# Design review: a minibinder for an IS200/IS605 family transposase

The target is an IS200/IS605 family transposase from the Terrabacteria group, possibly a single domain of it.

Target sequence: MKGNYTKANRSVYRLTVHIVLVTKYRRLVISEQILIRLKQICSDTCVKWDCNLVEFNGEKDHIHLLVDLNPKVAPVKLIANIKTVTSRLIRQEFSEYLKRFYGDKKVFWTGSYFVASCGGVTIEQLKSYVQNQDTPSGNSPPANPSGITGDPLPV

Starting binder sequence: QPPKFDVTAEVINDGDDEDDRELARGMRRAVREHVQAIRYADSPDDAARLMGELLQAIFPAIKQ

Folding the sequences together gives this model.
């Protein structure tokens, strides 16, 4: 097996996808500790699916993943598993913290997510723009999150 | 002329409430507004930069 691409027939073949996951109700729930933990869980999950987490970034209300997919893996299935495992583990490990945002609801991610790929672009080129997701060309961060529903909800 | 880059961009909504659908609509708008520029980029570096712009547009739609 060659080490530079996942293979279906011993030829070199690669599929890289961008994934954006958003917190339920766009709550500003992702602390630095949660973000570190999310990266670990996403990386471990990708390894279990024989995929590679190339880049990981996040803000208080979303994460952005760049994943190099095994060609035998359906992106929708990997993403569903990432959402399930991260939601379960984060809710278990940060339960008192999350209660202020979601009460007793067993939620973490909204149901909507973004997935995209672009053939003909190298992983190195894509990594540059994922690493600078907030201001790679505009110098302005995304719209001010203080004006969104980041307040904790009562139970 | 034909597009130089093969771009797939999708918004998947597996939720069942209006907040999930509203988010999906916003993200789909960003996709519609950016995907053709990526397909017709002048070089791989431009395609990567334009992909970054789509990702940035997804963030404002999310924060609405």

All structures and outcomes here are computational predictions, untested by experiment.

## 1. T8V

Changing binder T8 to valine leaves predicted affinity about the same. This strand position pairs with target S117 through a hydrogen bond between backbones, which valine makes just as threonine does. The pairing needs no side-chain hydroxyl, which probably explains the tolerance. The starting design remains the best design so far.

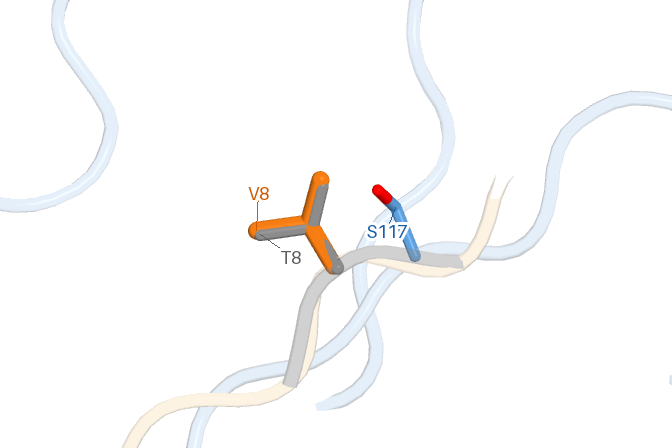
T8V beside target S117, with the old side chain in gray, the new one in orange and the target in blue. These views use one predicted model apiece and draw its polar contacts as dashes; some don't hold up in repeat predictions, and the text doesn't count them.

## 2. F5G and L55R

With F5G and L55R together, the modelled interface deteriorates sharply. Binder F5, in the loop before the strand, rests against target G120 and V121, whereas glycine holds no steady contact. In helix 2, L55 packs against target H18 and F114. Arginine instead lies against target H64, Y129 and Q133, hydrogen bonding to H64 and Q133.

The binder also shifts, and its R49 loses target Y129. The new polar contacts seem a poor exchange for hydrophobic packing, though the loss cannot be assigned to either change alone. Neither is kept.

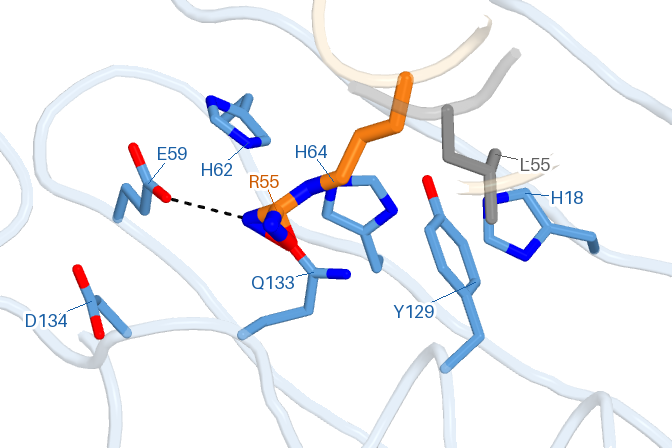
L55R among target residues including H18, H64, Y129 and Q133.

## 3. D14E

The predicted effect of D14E is neutral. In the loop after the binder's strand, either acid forms a salt bridge with target K83 and a backbone hydrogen bond with target G111. The loop appears to accommodate a longer side chain of the same charge, but with nothing gained, D14 stays.

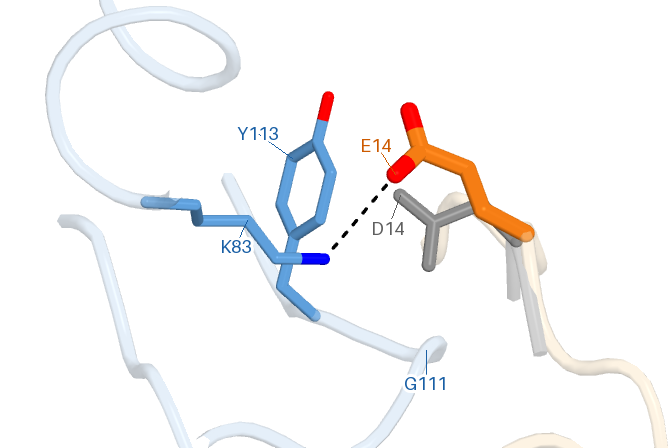
D14E with target K83, G111 and Y113.

## 4. E53R

E53R is expected to make little difference to affinity. Neither glutamate nor arginine at this helix 2 position touches the target consistently, which may be why even a charge reversal is tolerated. The starting design is retained.

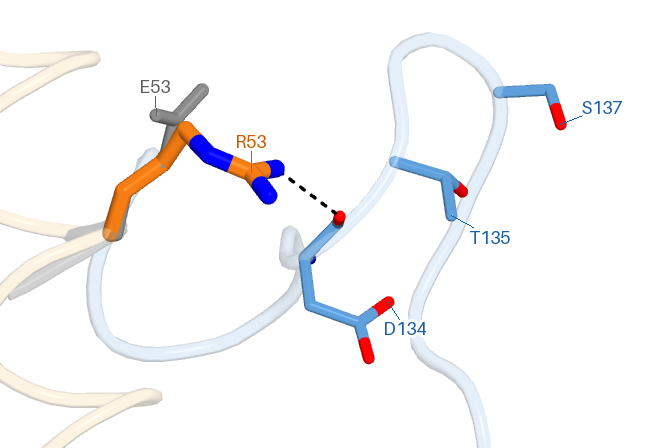
E53R with target D134, T135 and S137.

## 5. A9L

Predicted affinity decreases with A9L. Alanine on the binder's strand sits against target F114. Leucine keeps that contact and reaches target A116 too, while binder R49 loses its packing against target Y129. A larger side chain may crowd the strand pairing and disturb the fit elsewhere, so an added contact need not be a gain. A9 stays.

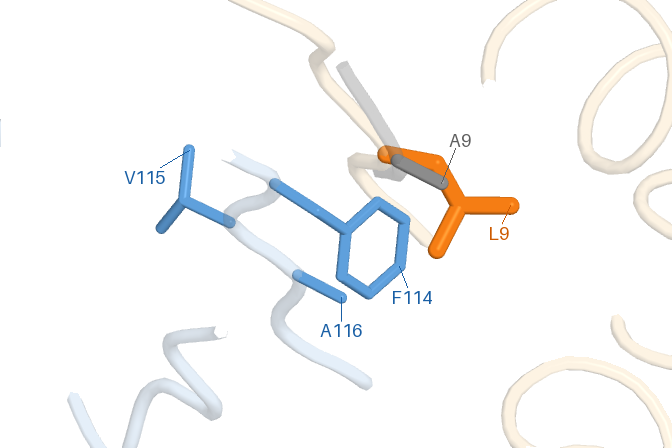
A9L beside target F114, V115 and A116.

## 6. A48F

A48F leaves predicted affinity essentially unchanged. Alanine in helix 2 fits against target Q125 and Y129, but phenylalanine finds no steady partner and the binder changes position. Binder F5 loses target G120 and binder R49 loses target Y129, while binder D19 gains a salt bridge to target R26. These differences may roughly cancel. The change is not carried forward.

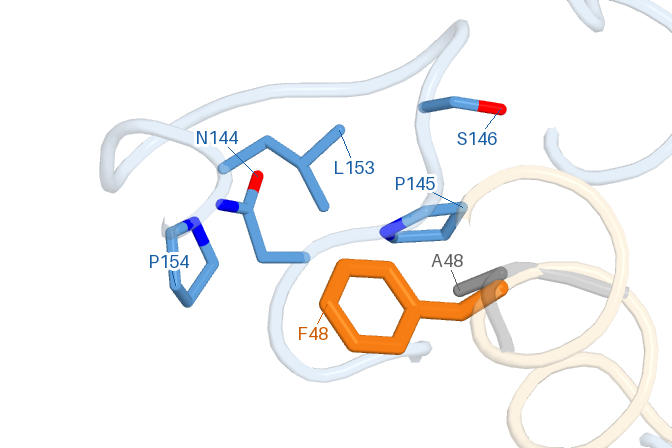
A48F with target N144, P145, S146, L153 and P154, with the old binder superimposed on the new pose.

## 7. V35I and I58L

The modelled interface improves when V35I and I58L are made together. Position 35 in helix 1 has no lasting target contact before or after. In helix 2, I58 touches target F114, and leucine touches both F114 and V20. Binder T8 also gains a hydrogen bond to target S117.

Leucine has the same volume as isoleucine but branches farther from the backbone, which may suit this hydrophobic patch better. An indirect contribution from I35 cannot be excluded. This variant becomes the best design so far.

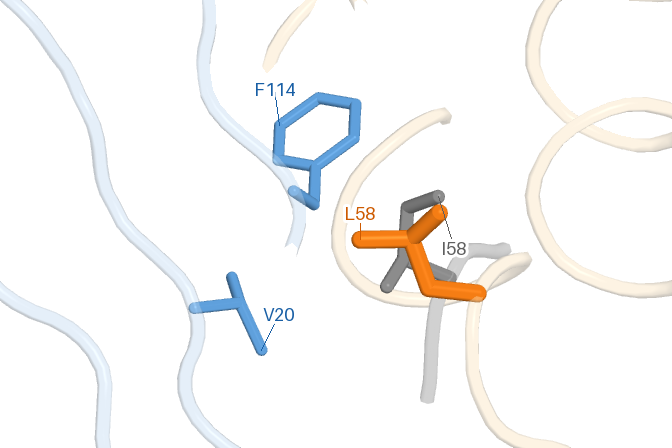
I58L with target V20 and F114.

## 8. V31I and E53V

Adding V31I and E53V is expected to enhance affinity. Position 31 in helix 1 packs against target F114 as either valine or isoleucine, and position 53 still has no steady target contact. Elsewhere, binder M51 picks up packing against target H18, a contact also seen in the starting design.

Isoleucine's extra carbon could fill the space beside the target's F114 ring more closely, but the two changes are not tested separately. Both join the best design so far.

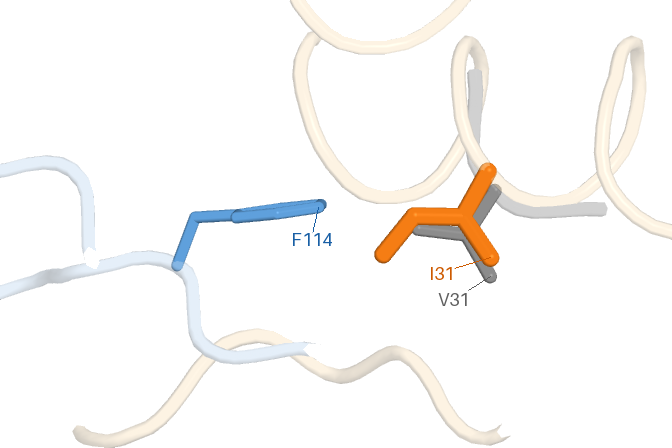
V31I beside target F114.

## 9. E10W and N13H

E10W with N13H has a negative predicted effect. Both lie on the binder's strand. Tryptophan preserves E10's backbone bond to target V115 and adds packing against that residue. Binder N13 touches target G111 and hydrogen bonds with G111 and S112, whereas histidine has only a hydrogen bond to S112.

Binder I62 also gains contact with target L28. The lost interactions at the strand's end may outweigh the added packing, although either change could be responsible. Both are dropped.

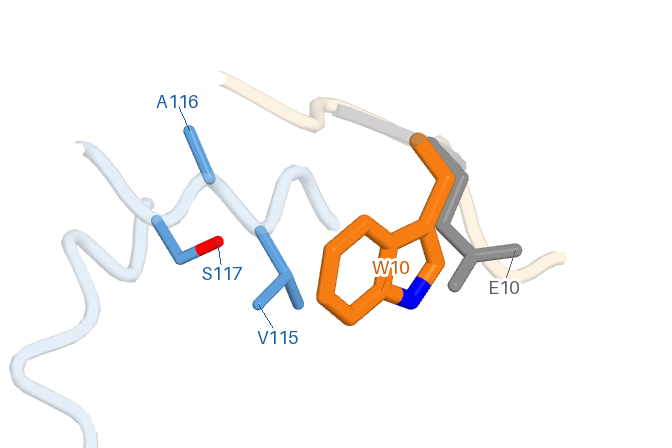
E10W alongside target V115, A116 and S117.

## 10. D6E and L23F

Predicted affinity decreases steeply with D6E and L23F. Loop position 6 keeps its backbone bond to target G119. In helix 1, L23 sits against target V22 and T110, and phenylalanine extends that contact to R26.

Although binder F59 gains target F114, packing is lost between binder M27 and target Y113, binder M51 and target H18, and binder L58 and target V20. The rigid ring may keep the helices from seating closely, but this pair does not isolate its effect. Neither change is kept.

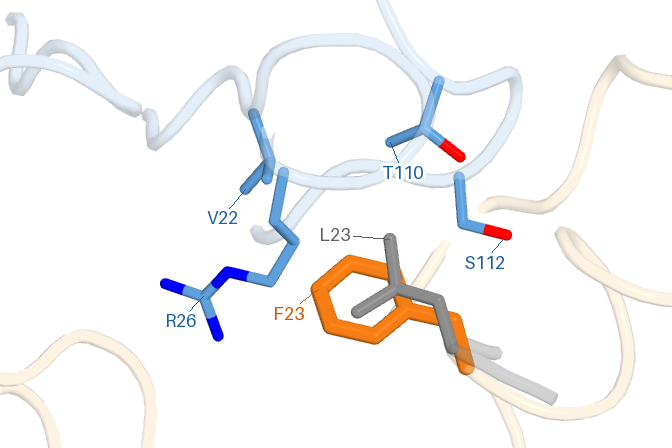
L23F with target V22, R26, T110 and S112.

## 11. A9L and F59Y

The combination of A9L and F59Y is expected to reduce affinity. In the best design so far, A9 touches target F114 and A116, and leucine retains only A116. In helix 2, F59 touches target V20 and H62, and the more polar tyrosine retains only H62.

Binder N13 gains packing against target S112, but losses include binder T8's extra bond to target S117 and binder M51's contact with target H18. A9L is unfavorable alone in variant 5, so this result says little about tyrosine itself. Both changes are set aside.

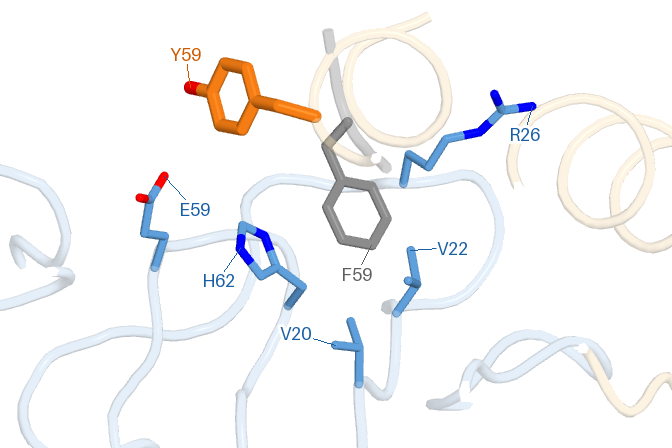
F59Y among target V20, V22, R26, E59 and H62.

## 12. L23Y

On its own, L23Y has a strongly negative predicted effect. Like phenylalanine, tyrosine keeps leucine's contacts with target V22 and T110 and adds R26. Binder M51 also gains target L126, so the contacts do not explain the decline. Read alongside variant 10, the result suggests that this site suits an aliphatic side chain better than a bulky aromatic ring. L23 stays.

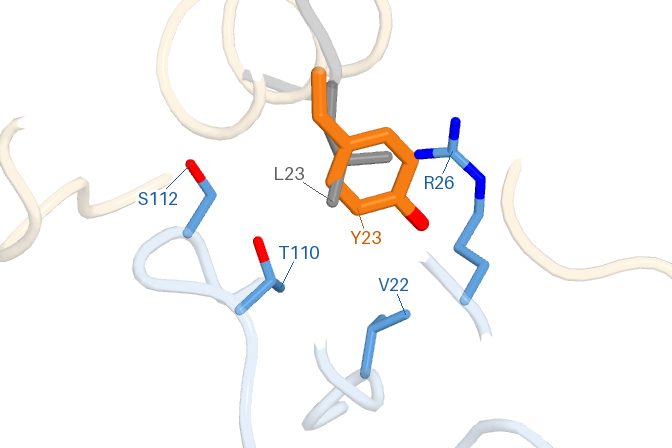
L23Y with target V22, R26, T110 and S112.

## 13. V7E and D20K

The modelled interface deteriorates severely with V7E and D20K. The binder can no longer be placed reliably, so its new contacts are unknown. Beforehand, V7 on the strand packs against target C118, while D20 in helix 1 forms a salt bridge with target K24, touches T110 and hydrogen bonds with G111 and S112.

Lysine would bring a positive charge close to target K24, and glutamate would put a charge into a nonpolar contact. Either could plausibly disrupt the interface, and neither is retained.

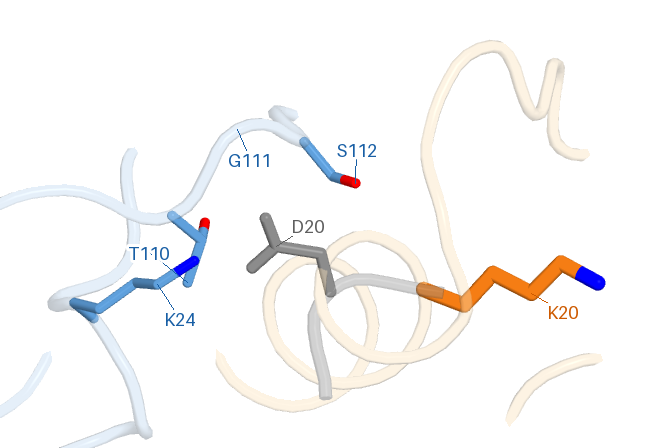
D20K with target K24, T110, G111 and S112, with the variant superimposed on the earlier design's pose.

## 14. A9V

A9V is expected to reduce affinity greatly. Valine touches target F114 and A116 just as alanine does. However, binder T8 loses its extra bond to target S117 and binder L58 loses target V20, while binder N13 gains packing against target S112.

Valine usually suits strands, so its poor showing, together with leucine's, suggests limited room here. Branching next to the backbone may be especially awkward. Alanine is kept.

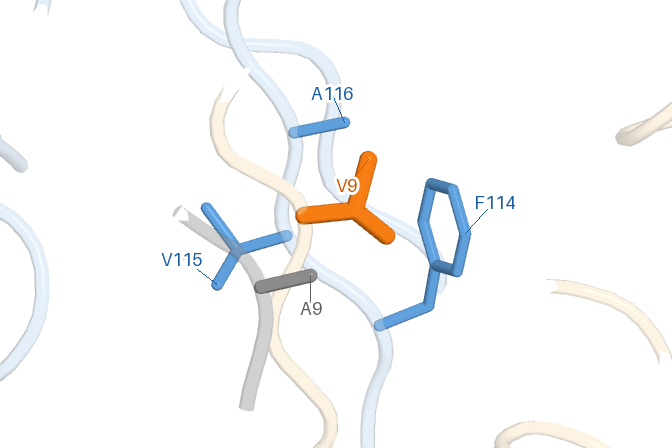
A9V beside target F114, V115 and A116.

## 15. A61V

Predicted affinity increases with A61V. Near the end of helix 2, alanine has no steady target contact, whereas valine makes a backbone hydrogen bond to target R26. Binder L23 also gains packing against that arginine, and binder F59 against target E59.

Valine's side chain cannot hydrogen bond, so it presumably acts indirectly, perhaps by adjusting how the helix end sits. The change enters the best design so far.

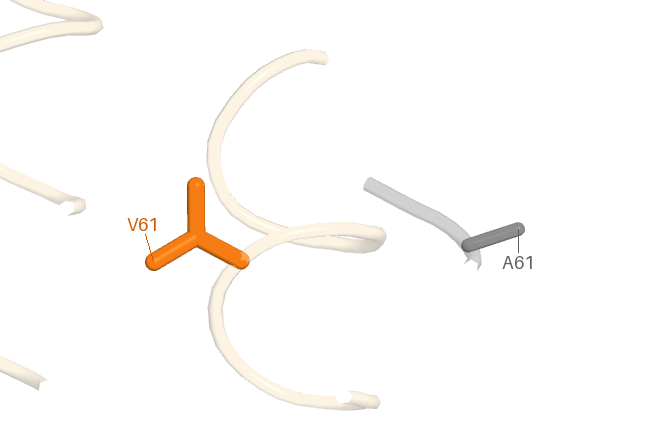
A61V with the old binder superimposed on the new pose and no target residue near enough to be drawn.

## 16. D20L and M27N

With D20L and M27N, both in helix 1, predicted affinity decreases sharply. Leucine packs against target V22, S112 and Y113, but gives up D20's salt bridge to target K24 and its hydrogen bonds with T110, G111 and S112. Binder M27 lies against target S112 and Y113, while the shorter, polar asparagine holds no steady contact.

The binder shifts and gains some packing elsewhere, but its D19 loses a salt bridge to target R26 and its L23 loses target V22 and R26. Losing the polar network and losing the methionine packing could both contribute. Neither change is kept.

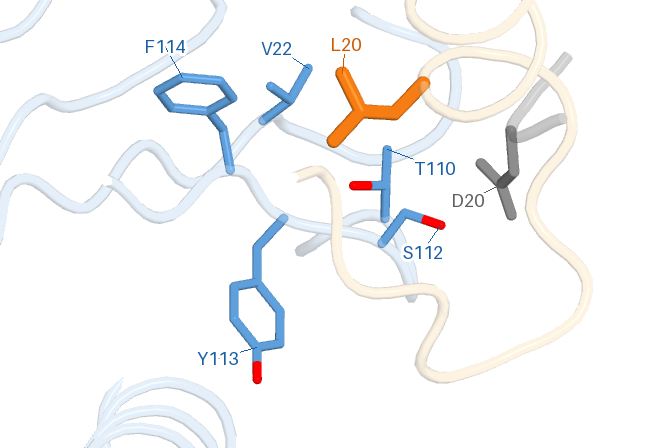
D20L with target V22, T110, S112, Y113 and F114, with the old binder superimposed on the new pose.

## The resulting design

The best design overall is variant 15, which carries V31I, V35I, E53V, I58L and A61V. Its interface is modelled with confidence and is predicted to be far better than that of the starting design.

Final binder sequence: QPPKFDVTAEVINDGDDEDDRELARGMRRAIREHIQAIRYADSPDDAARLMGVLLQALFPVIKQ

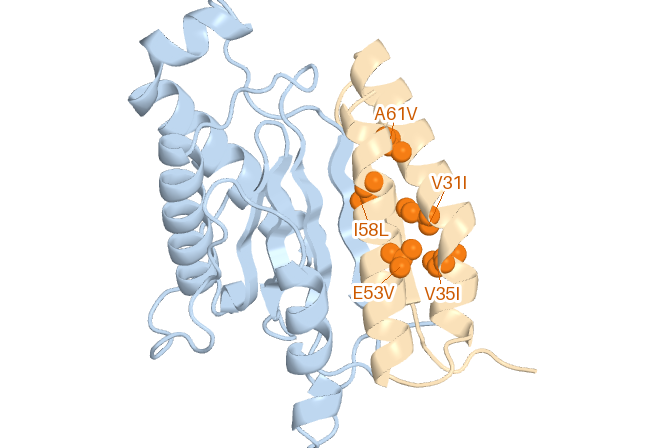
The final complex, with the target in pale blue, the binder in pale orange and side chains that differ from the start as orange spheres.

## What this target wants from a binder

The predictions favor a binder strand that, with its flanking loops, pairs along target G111 to G119 through the backbones of binder positions 6, 8, 10, 12 and 14. Conservative changes at 8 and 14 are tolerated. Position 9, facing target F114 and A116, does best as a small alanine.

They also favor aliphatic packing around target F114, supplied by binder I31, L54, L55 and L58, with L58 also reaching target V20. The modelled gains here accompany modest changes of shape, each paired with a change outside the interface, so individual credit is uncertain. Binder F5 and V7 cover target C118, binder L23 and M27 cover target V22 and Y113, and valine is preferred to alanine at binder position 61.

Acidic binder residues meet the target's basic ones: D14 pairs with target K83, D17 and D20 with target K24, and D19 and E22 with target R26. Binder D20 also ties into target T110 to S112 and looks worth preserving, although it is only ever changed alongside another residue.

The clearest things to avoid, according to the predictions, are larger side chains at binder position 9 and aromatic rings at 23. Paired changes also argue against removing the acid at 20, stripping the ring from 5, or placing charged or polar side chains at 7, 27 and 55.